Substitutions in a minibinder against a Mucilaginibacter lipid-binding hydrolase

The target is a lipid-binding hydrolase from Mucilaginibacter: MKKRNTIFCLLAAALGVVTLNSCQKDEKIGGTAVQNLSGEFWVKLDGGADPTGTFDDSYYTISTYNTASNKADSMWVDDGFTSATGKPFWQIKGKVAVDVNSRTFSGTNIANQDYDSKFTILNGKILPKAATAPGTKTKTDSIYMEIQFDDDPVPGTVHKVGGYARTRFDADDHY

The starting 68-residue minibinder is the first working design: MSEEEREEKRREVELLERMLKIVKKAIQELFKISDENDKEDMKALFILYRIWFEVVAMKRRIERELQQ

Co-folded model of the target and the binder:
């Protein structure tokens, strides 16, 4: 039942067809294949488990979004925002493997699009309503991941990243 | 951009590369003597990592300008 709209005939027939074709197939129009994992996030950095621990109270940015091919098994991870200038920490953009059902993402030796380097993302996850935004106290999605860099001054260092999805209230933004 | 401006940017990239070598060594040396259970040691390492990635970002921005 896909077609639809051949013509905007000024008529009633188009109305009947449009309003009644609740075709569920192709029916997922309006979102991307990774829509439930897509977003803009404020994160804090923990510097990794070995051998660095860091305690920076500053927030930085991460965004996740569909690839051009819109496949359900991959997405971009980018430390900027798409709707505004972000606060990137590492200058990363790369494709990760996604499991939309478990809400996880990862990748090994991902080609960085921002500069000539490779990075690895481990244990990425985005959980629905699992974080509380610090300003408004609104429940929002959480994000967690671990990242390693091929150009890290201390090889093998794991940097932990965790935070919350933007609520779009100014009190929860950290520009 | 003029060739003079391009040459200035190349010199800036070289300076940033030298800074990266210095910061890298500082991170490596601090790491050798730091205690992973000591919060002040870990804060110091994080400050150096922040400088490292900021210098990487500056260098990369200038390199892109030289490409265009």
């Amino acid at each position: 039942m896909k077609k639809r709209n051949t013509i905007f005939c000024l008529l009633a027939a188009a109305l009947g067809v449009v309003t009644l074709n609740s075709c569920q197939k192709d029916e997922k129009i309006g979102g991307t294949a990774v829509q439930n994992l897509s977003g803009e996030f404020w994160v804090k950095l923990d510097g990794g488990a070995d051998p660095t621990g860091t305690f920076d109270d500053s927030y930085y940015t991460i965004s996740t979004y569909n690839t051009a091919s819109n496949k359900a098994d991959s997405m971009w991870v980018d430390d900027g925002f798409t709707s505004a200038t972000g606060k990137p920490f590492w200058q990363i953009k790369g494709k990760v493997a996604v499991d939309v059902n478990s809400r996880t993402f990862s990748g090994t030796n991902i080609a960085n699009q921002d500069y000539d380097s490779k990075f690895t993302i481990l244990n990425g996850k985005i959980l629905p309503k699992a974080a509380t935004a610090p300003g408004t106290k609104t429940k929002t999605d959480s994000i967690y991941m671990e990242i390693q860099f091929d150009d890290d001054p201390v090889p093998g260092t794991v940097h932990k990243v965790g935070g919350y999805a933007r609520t779009r209230f100014d009190a929860d933004d950290h520009y | 951009m003029s060739e003079e401006e391009r040459e200035e940017k190349r010199r800036e990239v070289e300076l940033l590369e030298r800074m990266l070598k210095i910061v890298k060594k500082a991170i490596q040396e601090l790491f050798k003597i730091s205690d992973e259970n000591d919060k002040e040691d870990m804060k110091a390492l994080f400050i150096l990592y922040r400088i490292w990635f900021e210098v990487v970002a500056m260098k990369r921005r200038i390199e892109r300008e030289l490409q265009q």

All structures and binding effects are model predictions, and experiments might disagree.

1. The first candidate carries I27W, F46N and A57T. Binder Ile27 originally touches target Pro153, Phe46 lies against target Leu45, Asp56 and Phe89, and Ala57 meets target Gln91. As a result of these substitutions, predicted affinity decreases sharply. No reliable pose emerges, so the loss of a nonpolar group at position 46 is only one possible cause.

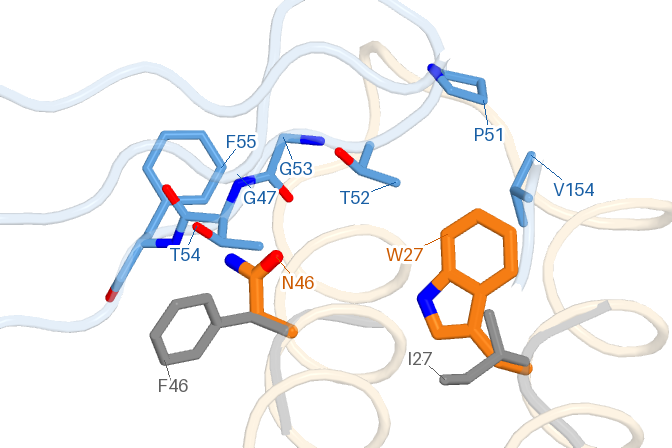
F46N and I27W are overlaid on the earlier pose near target Phe55 and Val154, with old side chains gray, new ones orange and target residues blue. These views use one predicted model apiece and draw its polar contacts as dashes; the discussion ignores those that don't recur across predictions.

2. F46T, W52E and A57D alter two of the same sites and binder Trp52, which rests on target Pro153. The resulting complex is likely far looser than with the working design. The binder cannot be placed with confidence, although exchanging nonpolar side chains for polar and acidic ones plausibly disrupts packing.

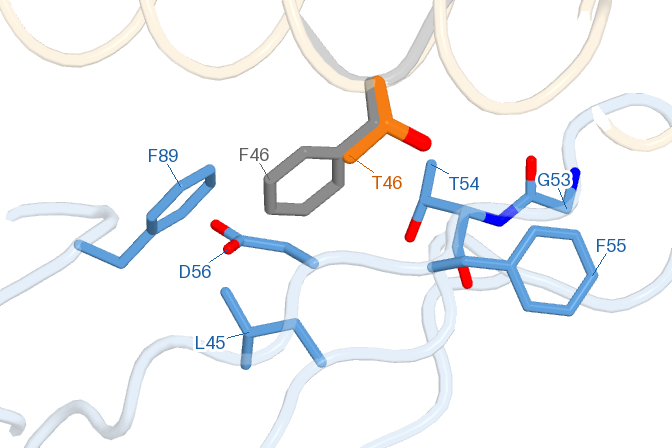
F46T is overlaid on the earlier pose near target Leu45, Asp56 and Phe89.

3. This candidate combines F46V, F53Q and R64Y. Binder Phe53 sits against target Phe89, Trp90 and Phe149, Phe46 shares target Phe89, and Arg64 has no stable partner. Against the target, these substitutions make for a much worse predicted binder. In a shifted pose, Val46 reaches only target Phe55, Gln53 touches only target Trp90, and Tyr64 is unengaged. Reduced nonpolar packing may be responsible.

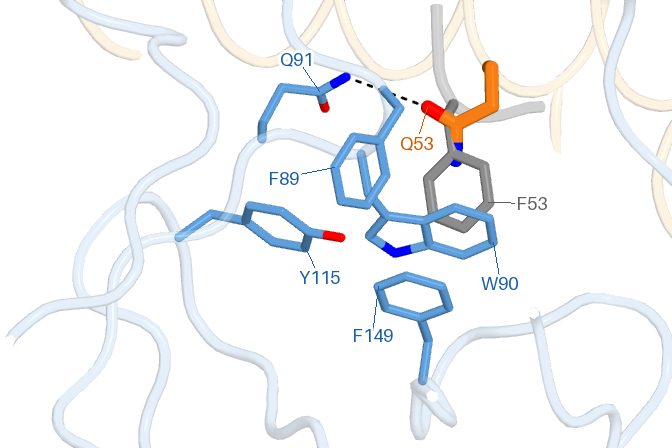
F53Q is shown with target Phe89, Trp90 and Phe149.

4. I27Y, M42S and R50H come next. Binder Ile27 and Met42 touch target Pro153 and Phe55, respectively, while Arg50 forms a salt bridge with target Asp56 and lies on target Phe89. With these substitutions included, the binder is expected to fall far short of the working design. No dependable pose is available to explain the loss.

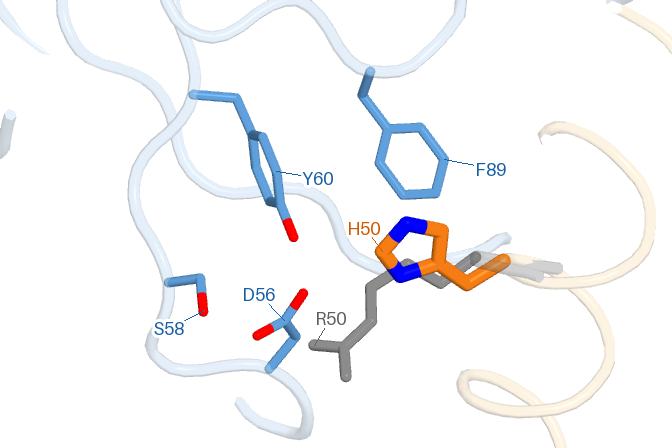
R50H is shown with target Asp56, Tyr60 and Phe89.

5. Y49E and R60H replace two hydrogen-bonding residues. Binder Tyr49 bonds to target Asp152 and contacts target Pro153 and His159, while Arg60 bonds to the backbone of target Asp114. Following these substitutions, the target is predicted to be bound far more weakly, and the starting design stays. The pose moves, with Glu49 near target Asp152 and His60 touching only target Tyr115. Charge repulsion and the lost hydrogen bonds are plausible causes.

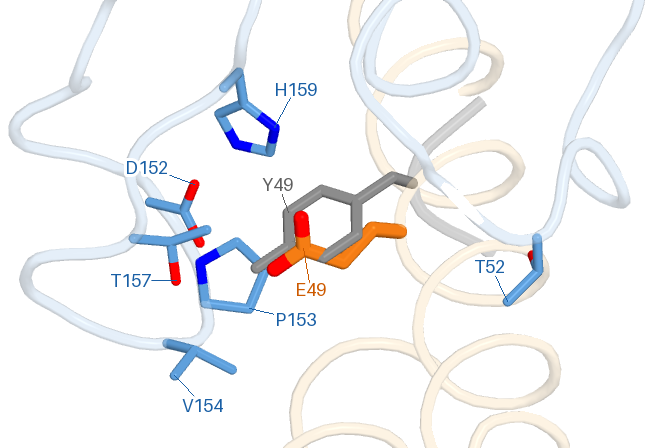
Y49E is shown with target Asp152, Pro153 and His159.

6. This candidate carries F31Y, V56K and R60S. Binder Phe31 touches target Val154, Val56 touches target Tyr115, and Arg60 engages target Asp114 and Tyr115. As a result of the substitutions, predicted affinity increases, and this becomes the working design. Tyr31 retains target Val154, Lys56 and Ser60 retain target Tyr115, and Lys56 adds a salt bridge to target Asp151. In the adjusted pose, binder Arg64 hydrogen-bonds to the backbone of target Gln113. The new charge pair may help, though its effect is not isolated here.

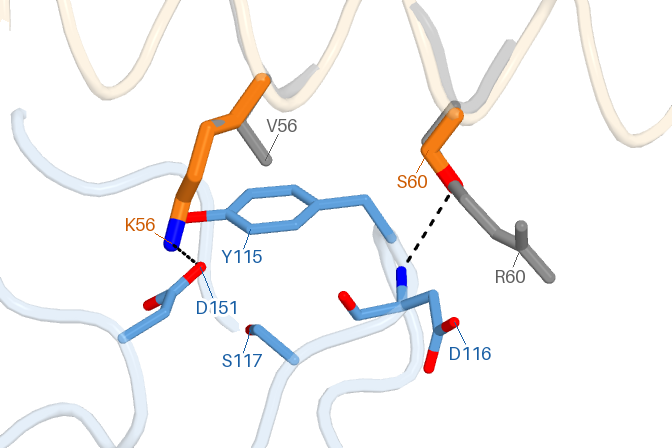
R60S and V56K are shown near target Tyr115 and Asp151, with the old binder overlaid on the new pose.

7. I27F, Y31I and R64E change the binder residues facing target Pro153, Val154 and the Gln113 backbone, respectively. The resulting complex is likely much looser than with the working design. The binder shifts and Phe27 spans target Pro153 and Val154, but Ile31 only grazes the latter and Glu64 has no lasting contact. Glutamate cannot donate the hydrogen bond that arginine supplies, which may contribute.

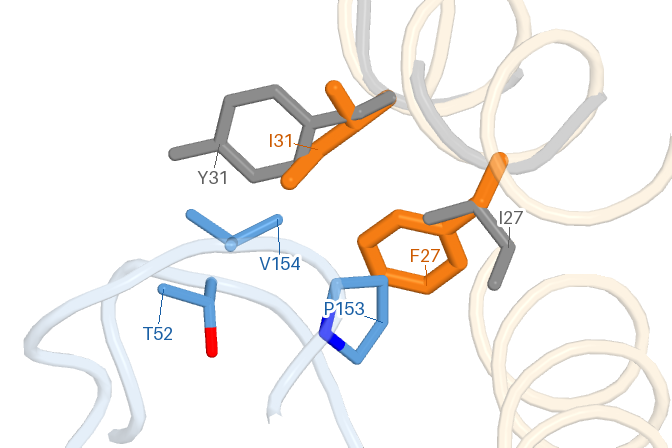
I27F and Y31I are shown near target Pro153 and Val154, with the old binder overlaid on the new pose.

8. F46L alone replaces the ring lying against target Leu45, Asp56 and Phe89. It makes for a better predicted binder and is carried forward. Leu46 contacts target Leu45, Phe55 and Asp56, while binder Glu54 and Lys56 gain hydrogen bonds to target Gln91 and Ser117, respectively. A smaller but still nonpolar side chain may let the second helix settle more favorably.

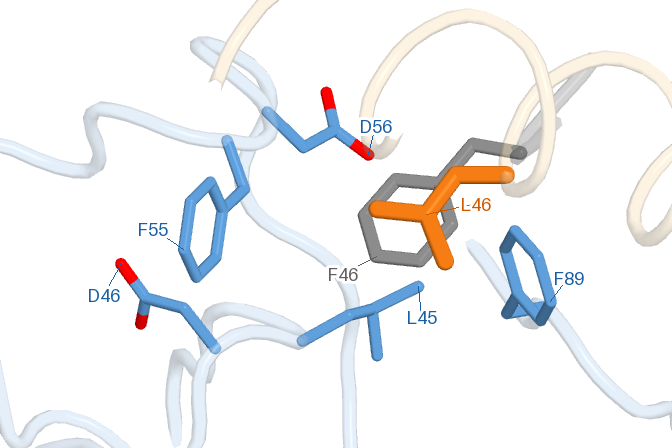
F46L is shown with target Leu45, Phe55, Asp56 and Phe89.

9. I33Y, M42I and F53G are introduced together. Binder Ile33 has no regular partner, Met42 touches target Phe55, and Phe53 contacts target Phe89, Trp90 and Phe149. With these included, the binder is expected to outbind the working design, and all three are kept. Tyr33 remains unengaged, Ile42 retains target Phe55, and Gly53 makes little contact. The pose changes and binder Trp52 gains target Trp90 and Phe149, suggesting that it takes over from the missing ring.

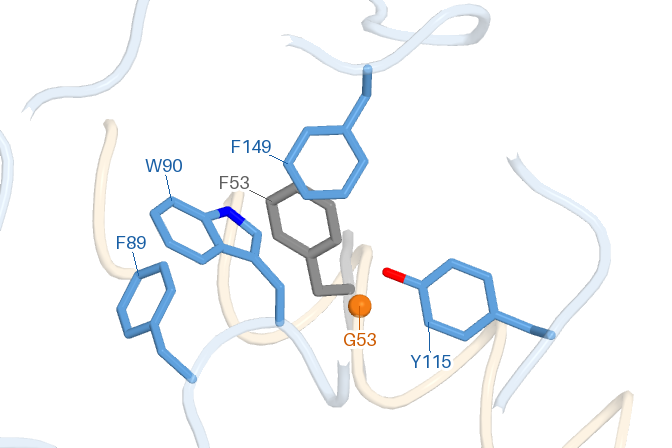
F53G is shown with target Phe89, Trp90, Tyr115 and Phe149.

10. This candidate bears K39R, L46V and W52Y. Binder Lys39 touches target Phe55, Leu46 now meets target Leu45, Asp46, Asp56 and Phe89, and Trp52 covers target Trp90, Phe149 and Asp151 through Pro153. Following these substitutions, the target is predicted to be bound much less well. The binder moves, and although Arg39 retains target Phe55, Val46 keeps only target Asp56 and Tyr52 only target Trp90 and Pro153. The smaller side chains probably fill their sites poorly.

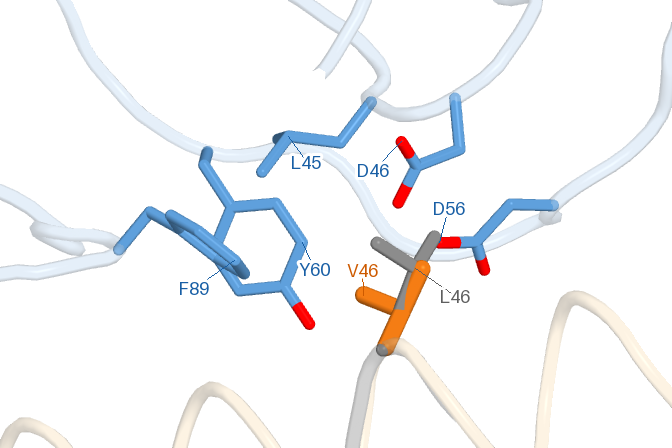
L46V is shown near target Leu45, Asp56 and Phe89, with the old binder overlaid on the new pose.

11. K56E reverses the charge of the lysine that pairs with target Asp151 and hydrogen-bonds to target Ser117. As a result, computed affinity decreases steeply. Glu56 still lies on target Tyr115 but loses both polar interactions and brings a negative charge near target Asp151. This single substitution supports a preference for positive charge here.

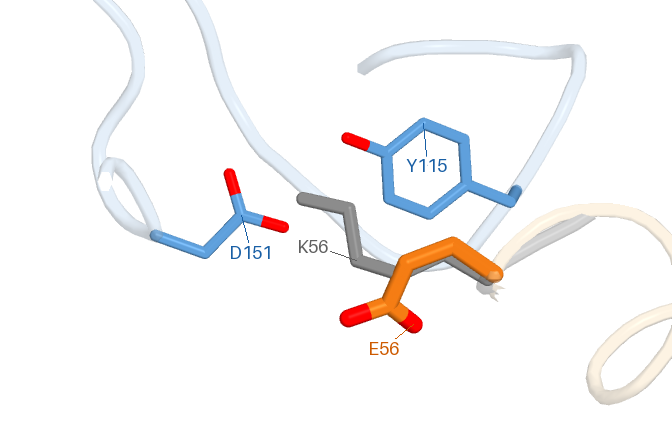
K56E is shown near target Tyr115 and Asp151, with the old binder overlaid on the new pose.

12. G53P replaces a glycine that only brushes target Trp90 and Tyr115. The complex is likely looser than with the working design. Pro53 contacts both more fully, but binder Gln28, Lys43 and Leu46 lose packing against target Pro153, Asp56 and Phe89, respectively. Proline lacks a backbone amide hydrogen and may distort the helix.

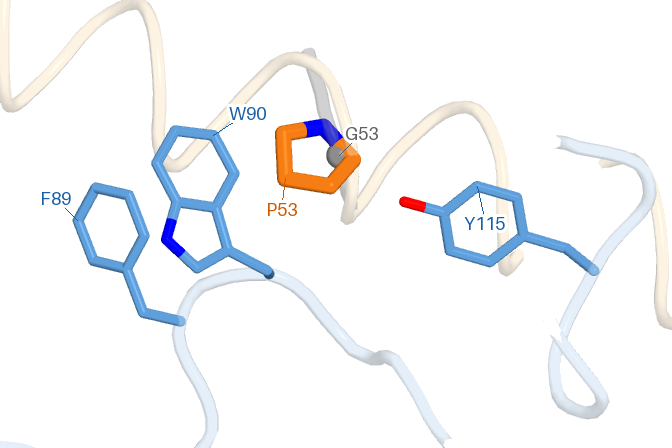
G53P is shown near target Phe89, Trp90 and Tyr115, with the old binder overlaid on the new pose.

13. R50Q replaces an arginine that now rests on target Tyr60 and Phe89. Against the target, it makes for an essentially unchanged binder in the prediction and is not adopted. Gln50 retains only target Phe89, suggesting that the charge and the other contact matter little in this setting.

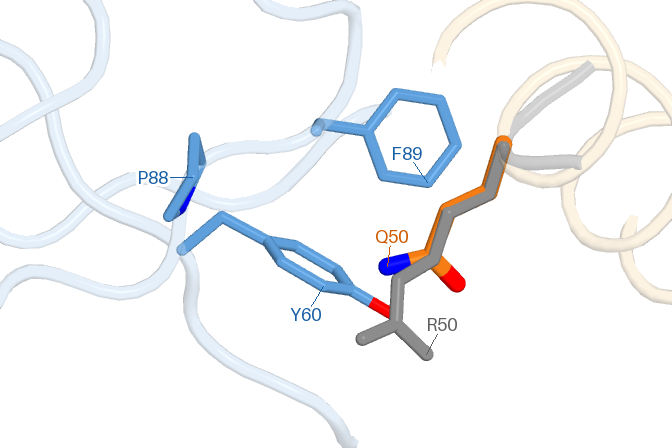
R50Q is shown with target Tyr60, Pro88 and Phe89.

14. L46F and R64K replace the leucine against target Leu45, Asp46, Asp56 and Phe89 and the arginine bonded to the target Gln113 backbone. With both included, the binder is expected to underperform the working design substantially. In an altered pose, Phe46 trades target Phe89 for Phe55, Lys64 merely skims target Asp114, and Lys56 loses its bond to target Ser117. This agrees with the preference for leucine in candidate 8, although R64K may also contribute.

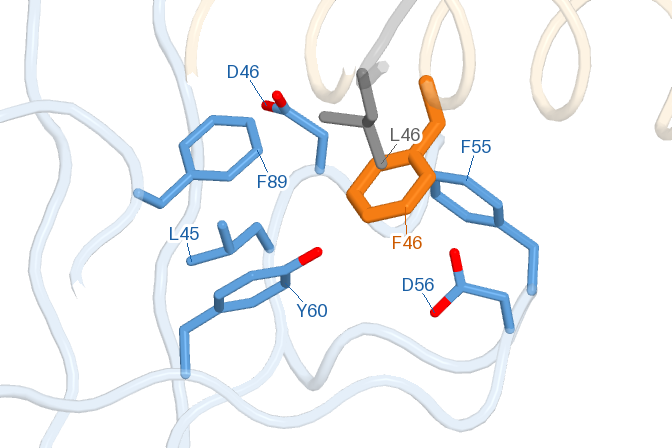
L46F is shown with target Leu45, Phe55, Asp56 and Phe89.

15. N37G, in the binder's loop, and L45N, in its second helix, replace residues without persistent target contacts. Following these substitutions, the target is predicted to be bound better, and both are kept. The Gly37 backbone hydrogen-bonds to target Asp50, and Asn45 to the backbone of target Gly47. The binder shifts, giving up contacts with target Phe55 for others with target Ala49, Asp50 and Pro51. Engaging this target loop probably helps, but neither substitution is tested alone.

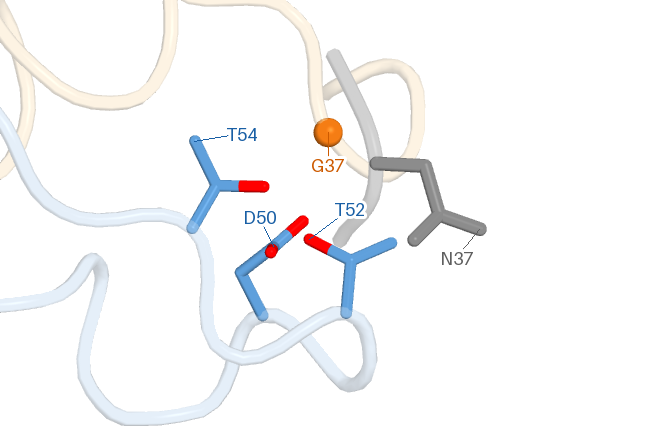
N37G is shown with target Asp50, Thr52 and Thr54.

Candidate 15 is the best design overall and is predicted to bind far better than the start. It carries F31Y, I33Y, N37G, M42I, L45N, F46L, F53G, V56K and R60S: MSEEEREEKRREVELLERMLKIVKKAIQELYKYSDEGDKEDIKANLILYRIWGEVKAMKSRIERELQQ

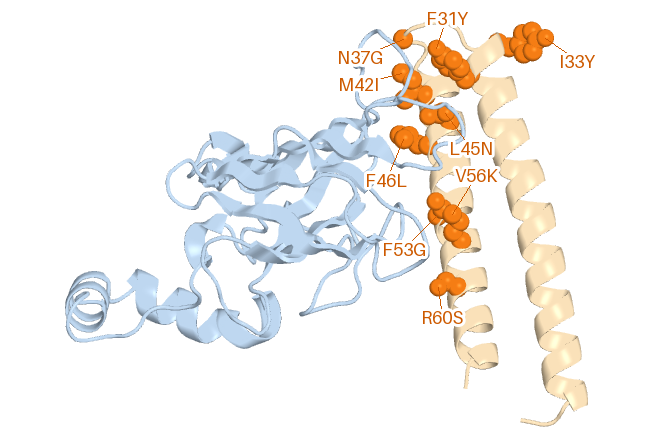
The final complex shows the target in pale blue, the binder in pale orange and the substituted side chains as orange spheres.

The predictions favor an interface carried mainly by the binder's second helix. Single substitutions support a positive side chain at position 56, opposite target Asp151, and leucine at 46, against target Leu45 and Phe89. Less directly, combined substitutions favor Tyr49 bonding to target Asp152, the large ring of Trp52 on target Trp90 and Phe149 with Gly53 beside it, and Arg64 reaching the target Gln113 backbone. They also favor an aromatic residue at 31 against target Val154, and Gly37 with Asn45 along the target loop around Asp50. Binder position 50 tolerates glutamine. The predictions disfavor proline at 53, acidic residues facing target Asp151 or Asp152, and, in the combinations tested, short or polar side chains at 46.